Interviewer: The target is small ribosomal subunit protein bS6 from Bacillota: MNKYETMFILKPELEEEAYDTLVERFKGILEGEGAEVTNVNRMGRRKLAYEVKKKFNEGYYVLFNYTGESRATDELERNFRISDDVIRYLFVKEEE

The starting binder is a nanobody: EVQLLESGGGEVQPGGSLRLSCAASGFTYDLLFMSWYRQAPGKQREWVSTIIMGVRTPYAESVKGRFTISRDNAKNTLYLQMSSLRAEDTAVYYCATSDSRNRYVVFLRDPVYWGQGTLVTVKP

Predicted starting complex, target first:
Amino acid sequence: MNKYETMFILKPELEEEAYDTLVERFKGILEGEGAEVTNVNRMGRRKLAYEVKKKFNEGYYVLFNYTGESRATDELERNFRISDDVIRYLFVKEEE
Amino acid sequence: EVQLLESGGGEVQPGGSLRLSCAASGFTYDLLFMSWYRQAPGKQREWVSTIIMGVRTPYAESVKGRFTISRDNAKNTLYLQMSSLRAEDTAVYYCATSDSRNRYVVFLRDPVYWGQGTLVTVKP
């Protein structure tokens, strides 16, 4: 079991209900691969720290902390890549 | 090739303040995190703080409440605002990062690129 953190950024123009749905869907992906989500922090709309494809200057930031096997992280990453609503993401694996 | 250049080090009295800067250049991929480390004479290098995607800013316990990490994305410059400095903060301070090429999973403890450091001396 490994400790992971992912921060991902969603399109800023969605309604709050859509953010709820996306967050629960991505959380469910991790849980479906046997991960335990230990924290969900919806940080909300913020100016981007850097330009993303010159399309966006804001994003909706979400942070998950979770424990699990690498396959959970791989599956969530796969789903981030194909989602039209996810504009940027980063995974951090904690050593130890 | 990513290059990091630290500045702002110097001598300061206990209780004083300094602001360190780290200018980043030469990167092809976004620098999704940037970190400060320090190495006191005769000691192992230790992690101080990281800024992740411009918003998440974890700190080592020894500096919490005294140091603030920030980043100016327009200038690609990382900052460390240090206050309430103590003798044990005396060290060479290093800026460190990795690019996001070939990795979507990043180990915060193993940055790839390092600066040459800037010396902070807090007088006894």

Where do they meet?

Designer: Mostly on the target's beta sheet. The binder's CDR2 covers a hydrophobic patch around target Met7, Ile9 and Leu90, CDR3 pairs with the strand carrying target Phe91 and Lys93, and CDR1 lies by target Tyr50 and Arg88. Numbering is sequential along each chain, with no antibody scheme. All structures and binding outcomes here are computational estimates, and none has been measured.

Interviewer: What does Tyr104Arg do in CDR3?

Designer: The tyrosine hydrogen-bonds to target Asp74, rests against Glu77 and Phe91, and pairs its backbone with Phe91. The swap is predicted to be neutral, so the start remains the current lead. Arginine keeps the backbone bond, forms a salt bridge with target Glu77 and hydrogen-bonds to Tyr89. Losing the Asp74 bond and approaching the target's positive Arg81 may offset those gains.

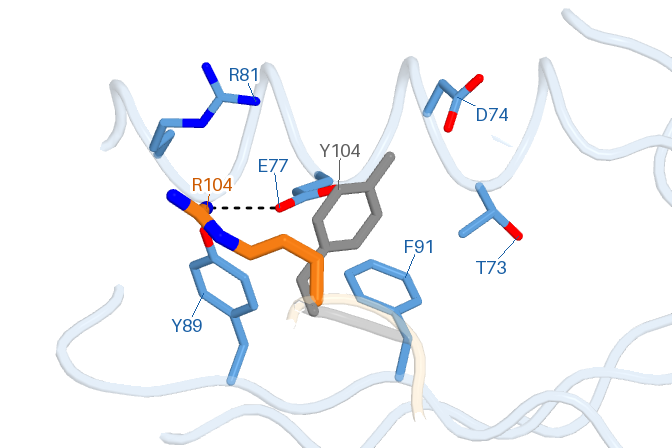
Tyr104Arg is shown with the old side chain in gray, the new one in orange, and target residues including Asp74, Glu77, Arg81 and Phe91 in blue. Throughout, dashed lines are the polar contacts of just the one model drawn; the discussion ignores those that don't recur across predictions.

Interviewer: And Leu32Val, in CDR1?

Designer: Leucine touches target Tyr50 and Leu90. The variant ranks about level with the lead. Its pose is uncertain, but the result suggests that leucine's extra length matters little.

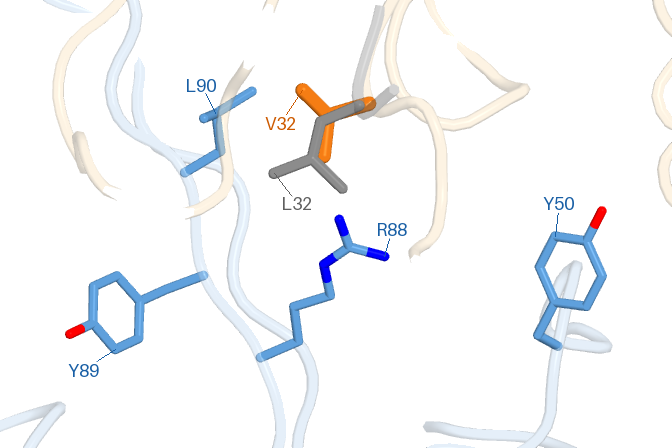
Leu32Val is shown beside target Tyr50, Arg88, Tyr89 and Leu90.

Interviewer: What about Val105Thr?

Designer: This CDR3 valine leans on target Phe91. Predicted binding is essentially unchanged. The pose shifts and threonine hydrogen-bonds to target Glu77, perhaps compensating for lost packing against Phe91.

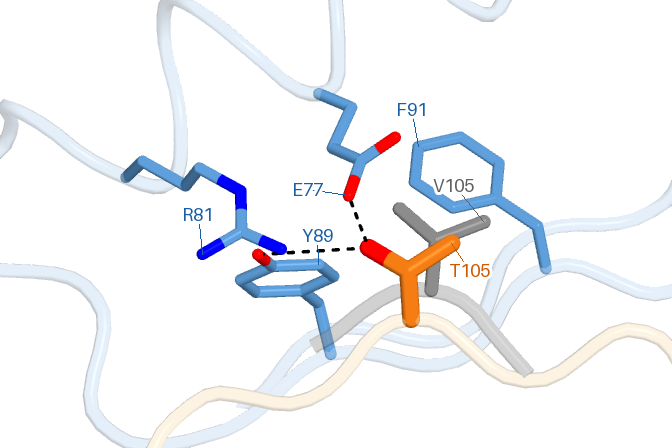
Val105Thr is shown near target Glu77 and Phe91, with the old binder overlaid on the new pose.

Interviewer: Suppose Arg56Leu and Val106Leu come together.

Designer: In CDR2, Arg56 forms a salt bridge with target Glu5 and lies along Met7 and Leu63. In CDR3, Val106 touches target Leu90 and makes backbone hydrogen bonds with Phe91 and Lys93. The pair is predicted to be deleterious, and no reliable structure emerges. Leucine cannot supply the salt bridge, and extra bulk at 106 might disturb strand pairing, but either swap could be responsible.

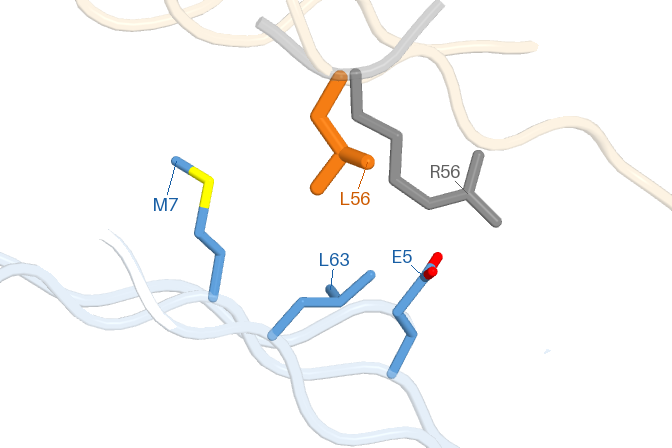
Arg56Leu is shown with target Glu5, Met7 and Leu63.

Interviewer: How about Ile52Asn with Tyr104Ile?

Designer: Ile52, in CDR2, only grazes target Glu5, Met7 and Leu90, while binder Tyr104 contacts target Asp74, Glu77 and Phe91. This variant is less likely to bind, by the model. Its contacts are uncertain. Polar asparagine may suit the hydrophobic patch poorly, or branched isoleucine may fit awkwardly at 104.

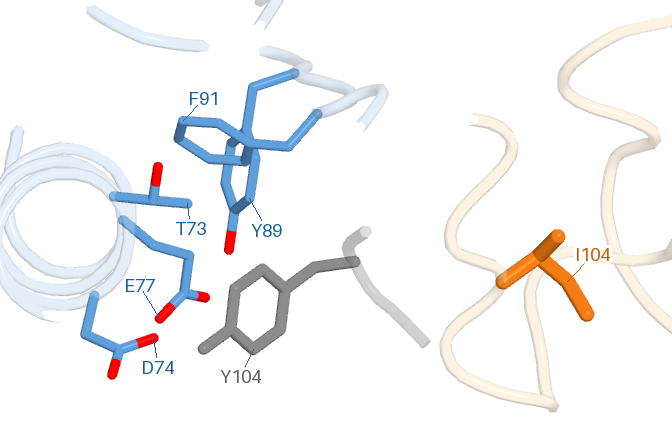
Tyr104Ile is shown near target Asp74, Glu77 and Phe91, with the variant overlaid on the earlier pose.

Interviewer: And Asp30Gly with Arg56Lys?

Designer: Asp30, in CDR1, touches target Tyr50 and forms a salt bridge with Arg88, as binder Arg56 does with target Glu5. Together the swaps give a predicted loss, with no dependable pose. Glycine removes a charge and may loosen the loop, while lysine stays positive but has less reach than arginine. Their effects cannot be separated.

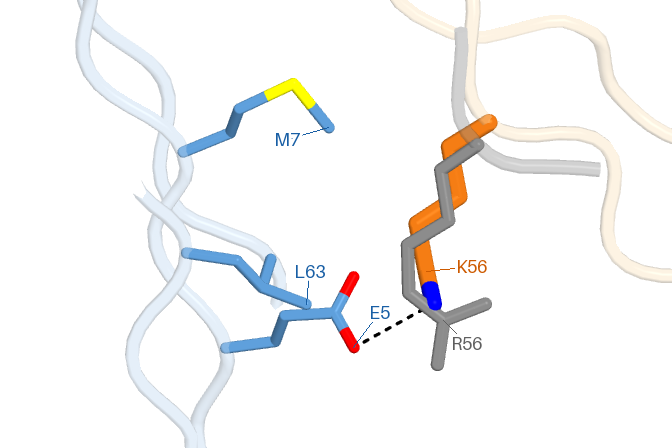
Arg56Lys is shown beside target Glu5, Met7 and Leu63.

Interviewer: What happens with Met53Phe?

Designer: This CDR2 methionine nestles against target Met7, Ile9, Arg88 and Leu90. The ranking hardly moves. Phenylalanine keeps those contacts and also reaches target Tyr61 and Tyr89, so the patch seems to accept a larger hydrophobic group without rewarding it.

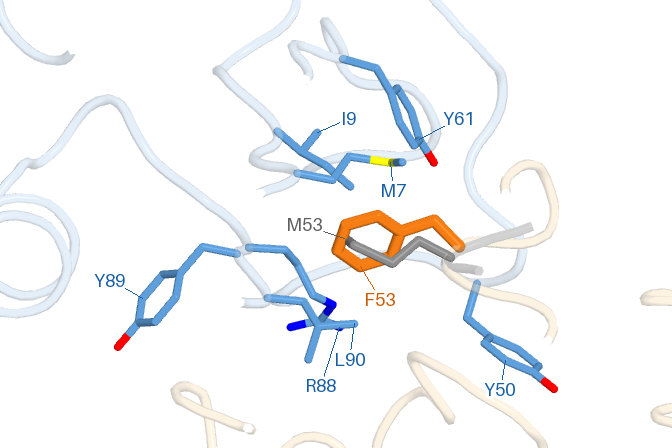
Met53Phe is shown among target Met7, Ile9, Tyr61, Arg88, Tyr89 and Leu90.

Interviewer: What about Tyr104Gly?

Designer: That removes the side chain lying against target Asp74, Glu77 and Phe91. The swap is predicted to be neutral. Glycine makes only glancing contact, so the ring appears dispensable. Its absence alone therefore probably doesn't explain the result for Ile52Asn with Tyr104Ile.

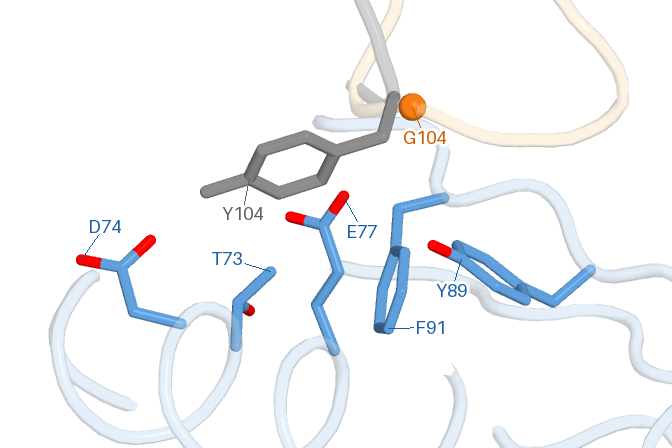
Tyr104Gly is shown with target Asp74, Glu77, Tyr89 and Phe91.

Interviewer: And Arg109Gly, further along CDR3?

Designer: The arginine just brushes target Glu95. The variant is predicted to bind more weakly, so the start is still the lead. Its pose is unresolved, and so faint a contact explains little. Glycine might make the loop too flexible or remove a longer-range attraction to the target's acidic tail.

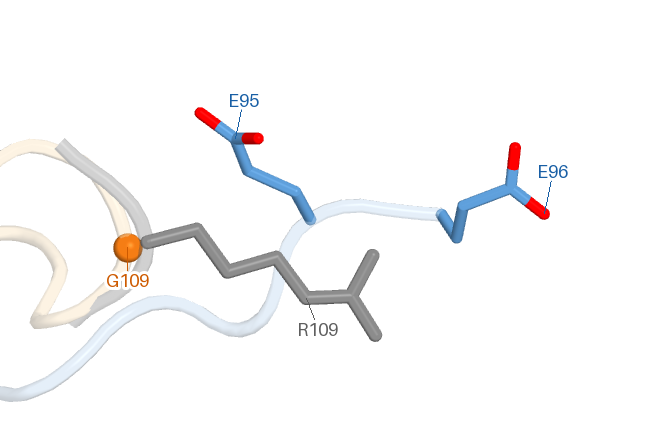
Arg109Gly is shown near target Glu95 and Glu96, with the variant placed on the earlier pose.

Interviewer: What does Pro58Lys do?

Designer: This CDR2 proline has no consistent contact with the target. The swap is predicted to be beneficial, and the variant becomes the current lead. Lysine forms salt bridges with target Glu5 and Glu94, so the likely reason is a positive charge placed within reach of both acids.

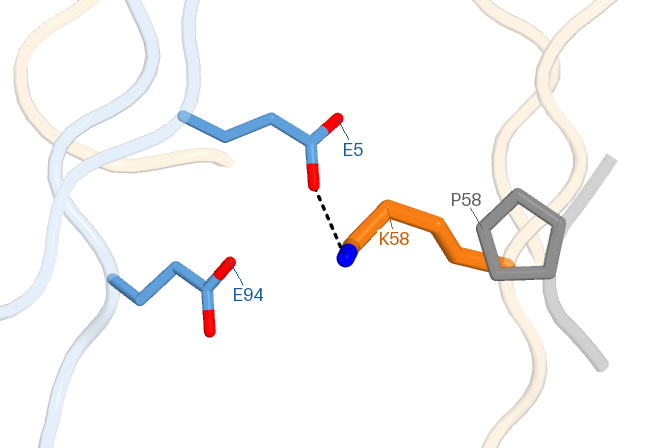
Pro58Lys is shown with target Glu5 and Glu94.

Interviewer: With Lys58 in place, what about Phe33Leu?

Designer: Phe33, in CDR1, has no steady partner on the target. The predicted gain is large, and Leu33 is carried forward. Both it and binder Ile52 now pack against target Val92. Binder Tyr104 also regains the hydrogen bonds to target Asp74 and Phe91 seen at the start. The smaller side chain may let the surfaces settle together more closely.

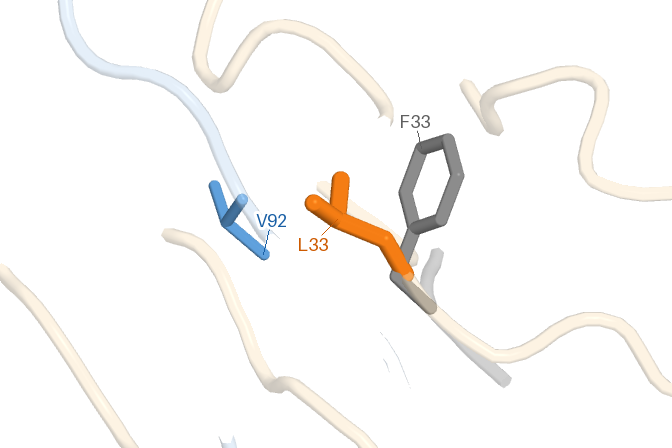
Phe33Leu is shown beside target Val92.

Interviewer: How do Leu33Met and Leu108Val fare together?

Designer: Both leucines touch target Val92. In this lead, Leu108 of CDR3 also contacts target Glu94 and pairs its backbone with Lys93. The variant ranks lower, so both leucines stay. Methionine and valine scarcely reach Val92, and binder Ile52 loses its contact there too. The hydrophobic cluster seems sensitive to shape, though neither swap can be singled out.

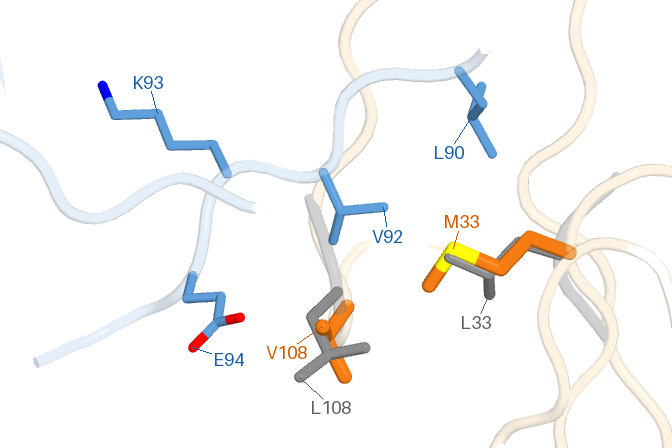
Leu33Met and Leu108Val are shown with target Leu90, Val92, Lys93 and Glu94.

Interviewer: And Met53Ala?

Designer: Methionine now spans target Met7, Ile9, Arg88, Tyr89 and Leu90. Shortening it is predicted to be deleterious. Alanine retains only the Met7 contact, and binder Ile52 slips off target Val92. Since phenylalanine is tolerated in the starting design, this position probably needs enough hydrophobic bulk to cover the patch.

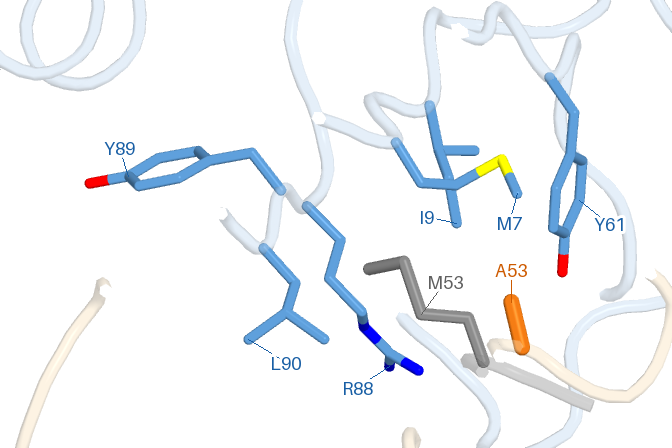
Met53Ala is shown among target Met7, Ile9, Arg88, Tyr89 and Leu90.

Interviewer: What about Phe107Ser?

Designer: This CDR3 ring rests on target Lys93. Predicted binding stays about the same, and the lead keeps phenylalanine. Serine hydrogen-bonds to target Glu95 instead, suggesting that this charged edge accepts either packing or a polar contact.

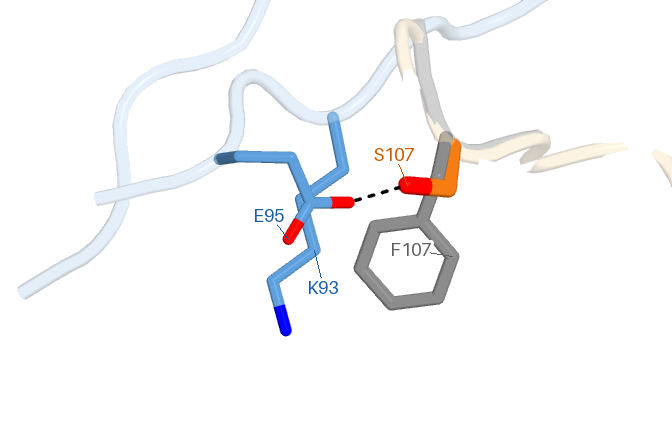
Phe107Ser is shown with target Lys93 and Glu95.

Interviewer: Suppose Leu32Glu comes with Val112Asp.

Designer: Binder Leu32 touches target Leu90, while Val112, in CDR3, makes no lasting contact. The variant is predicted to bind more tightly, and both swaps enter the lead. Glu32 lies against target Arg88 and forms a salt bridge with it, which is a plausible cause. Asp112 still has no steady partner, but it could contribute through charge or loop shape.

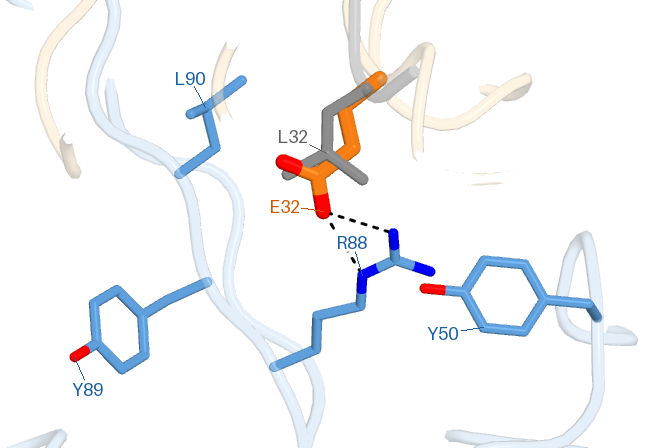
Leu32Glu is shown beside target Tyr50, Arg88, Tyr89 and Leu90.

Interviewer: And Tyr29Phe?

Designer: This CDR1 tyrosine only skims target Tyr50. The swap is predicted to be neutral and is not kept. Phenylalanine makes no consistent contact, so the hydroxyl probably contributes little.

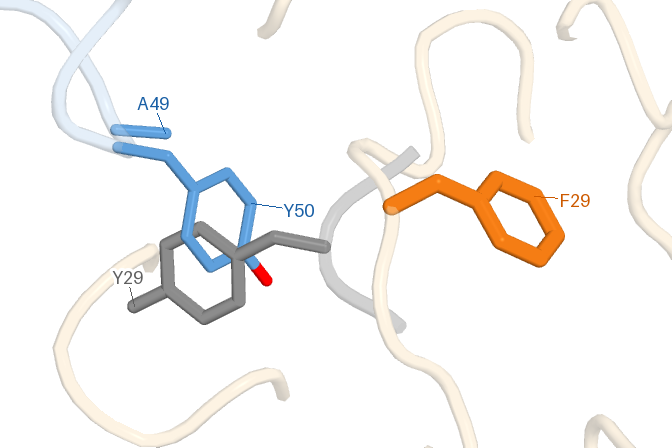
Tyr29Phe is shown near target Ala49 and Tyr50.

Interviewer: Which design ranks highest overall?

Designer: The one carrying Leu32Glu, Phe33Leu, Pro58Lys and Val112Asp. It ranks far above the start, and its interface is predicted with confidence. Its sequence is: EVQLLESGGGEVQPGGSLRLSCAASGFTYDLELMSWYRQAPGKQREWVSTIIMGVRTKYAESVKGRFTISRDNAKNTLYLQMSSLRAEDTAVYYCATSDSRNRYVVFLRDPDYWGQGTLVTVKP

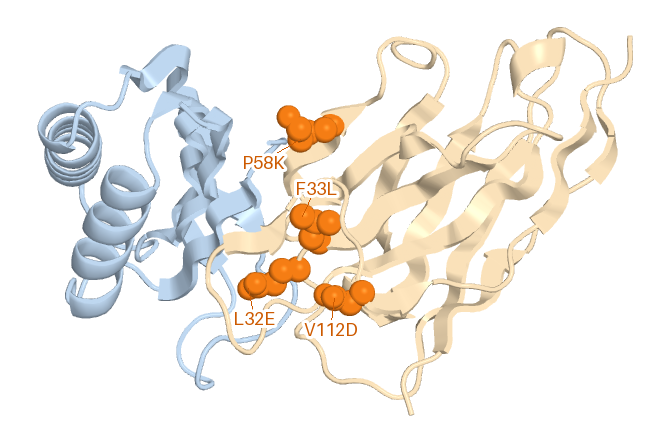
The whole final complex is shown with the target in pale blue, the binder in pale orange, and the side chains that differ from the start as orange spheres.

Interviewer: So what does this target want from a binder?

Designer: The predictions favor a closely fitted hydrophobic center with complementary charges around it. Binder Leu33, Ile52 and Leu108 gather on target Val92, with leucine much preferred to phenylalanine at 33. A large hydrophobic side chain at binder position 53 covers target Met7, Ile9 and Leu90, while binder Val55 meets target Met43, Arg46 and Tyr61.

At the rim, the favored design sets positive Arg56 and Lys58 against target Glu5, with Lys58 also reaching target Glu94, and sets negative Glu32 against target Arg88. CDR3 pairs its backbone with target Phe91 and Lys93 through positions 104, 106 and 108, and tolerates some side-chain variety at 104, 105 and 107.

The predictions argue against alanine at 53 and glycine at 109. On the less specific evidence of paired swaps, they also discourage replacing binder Arg56 or disturbing the side chains around target Val92.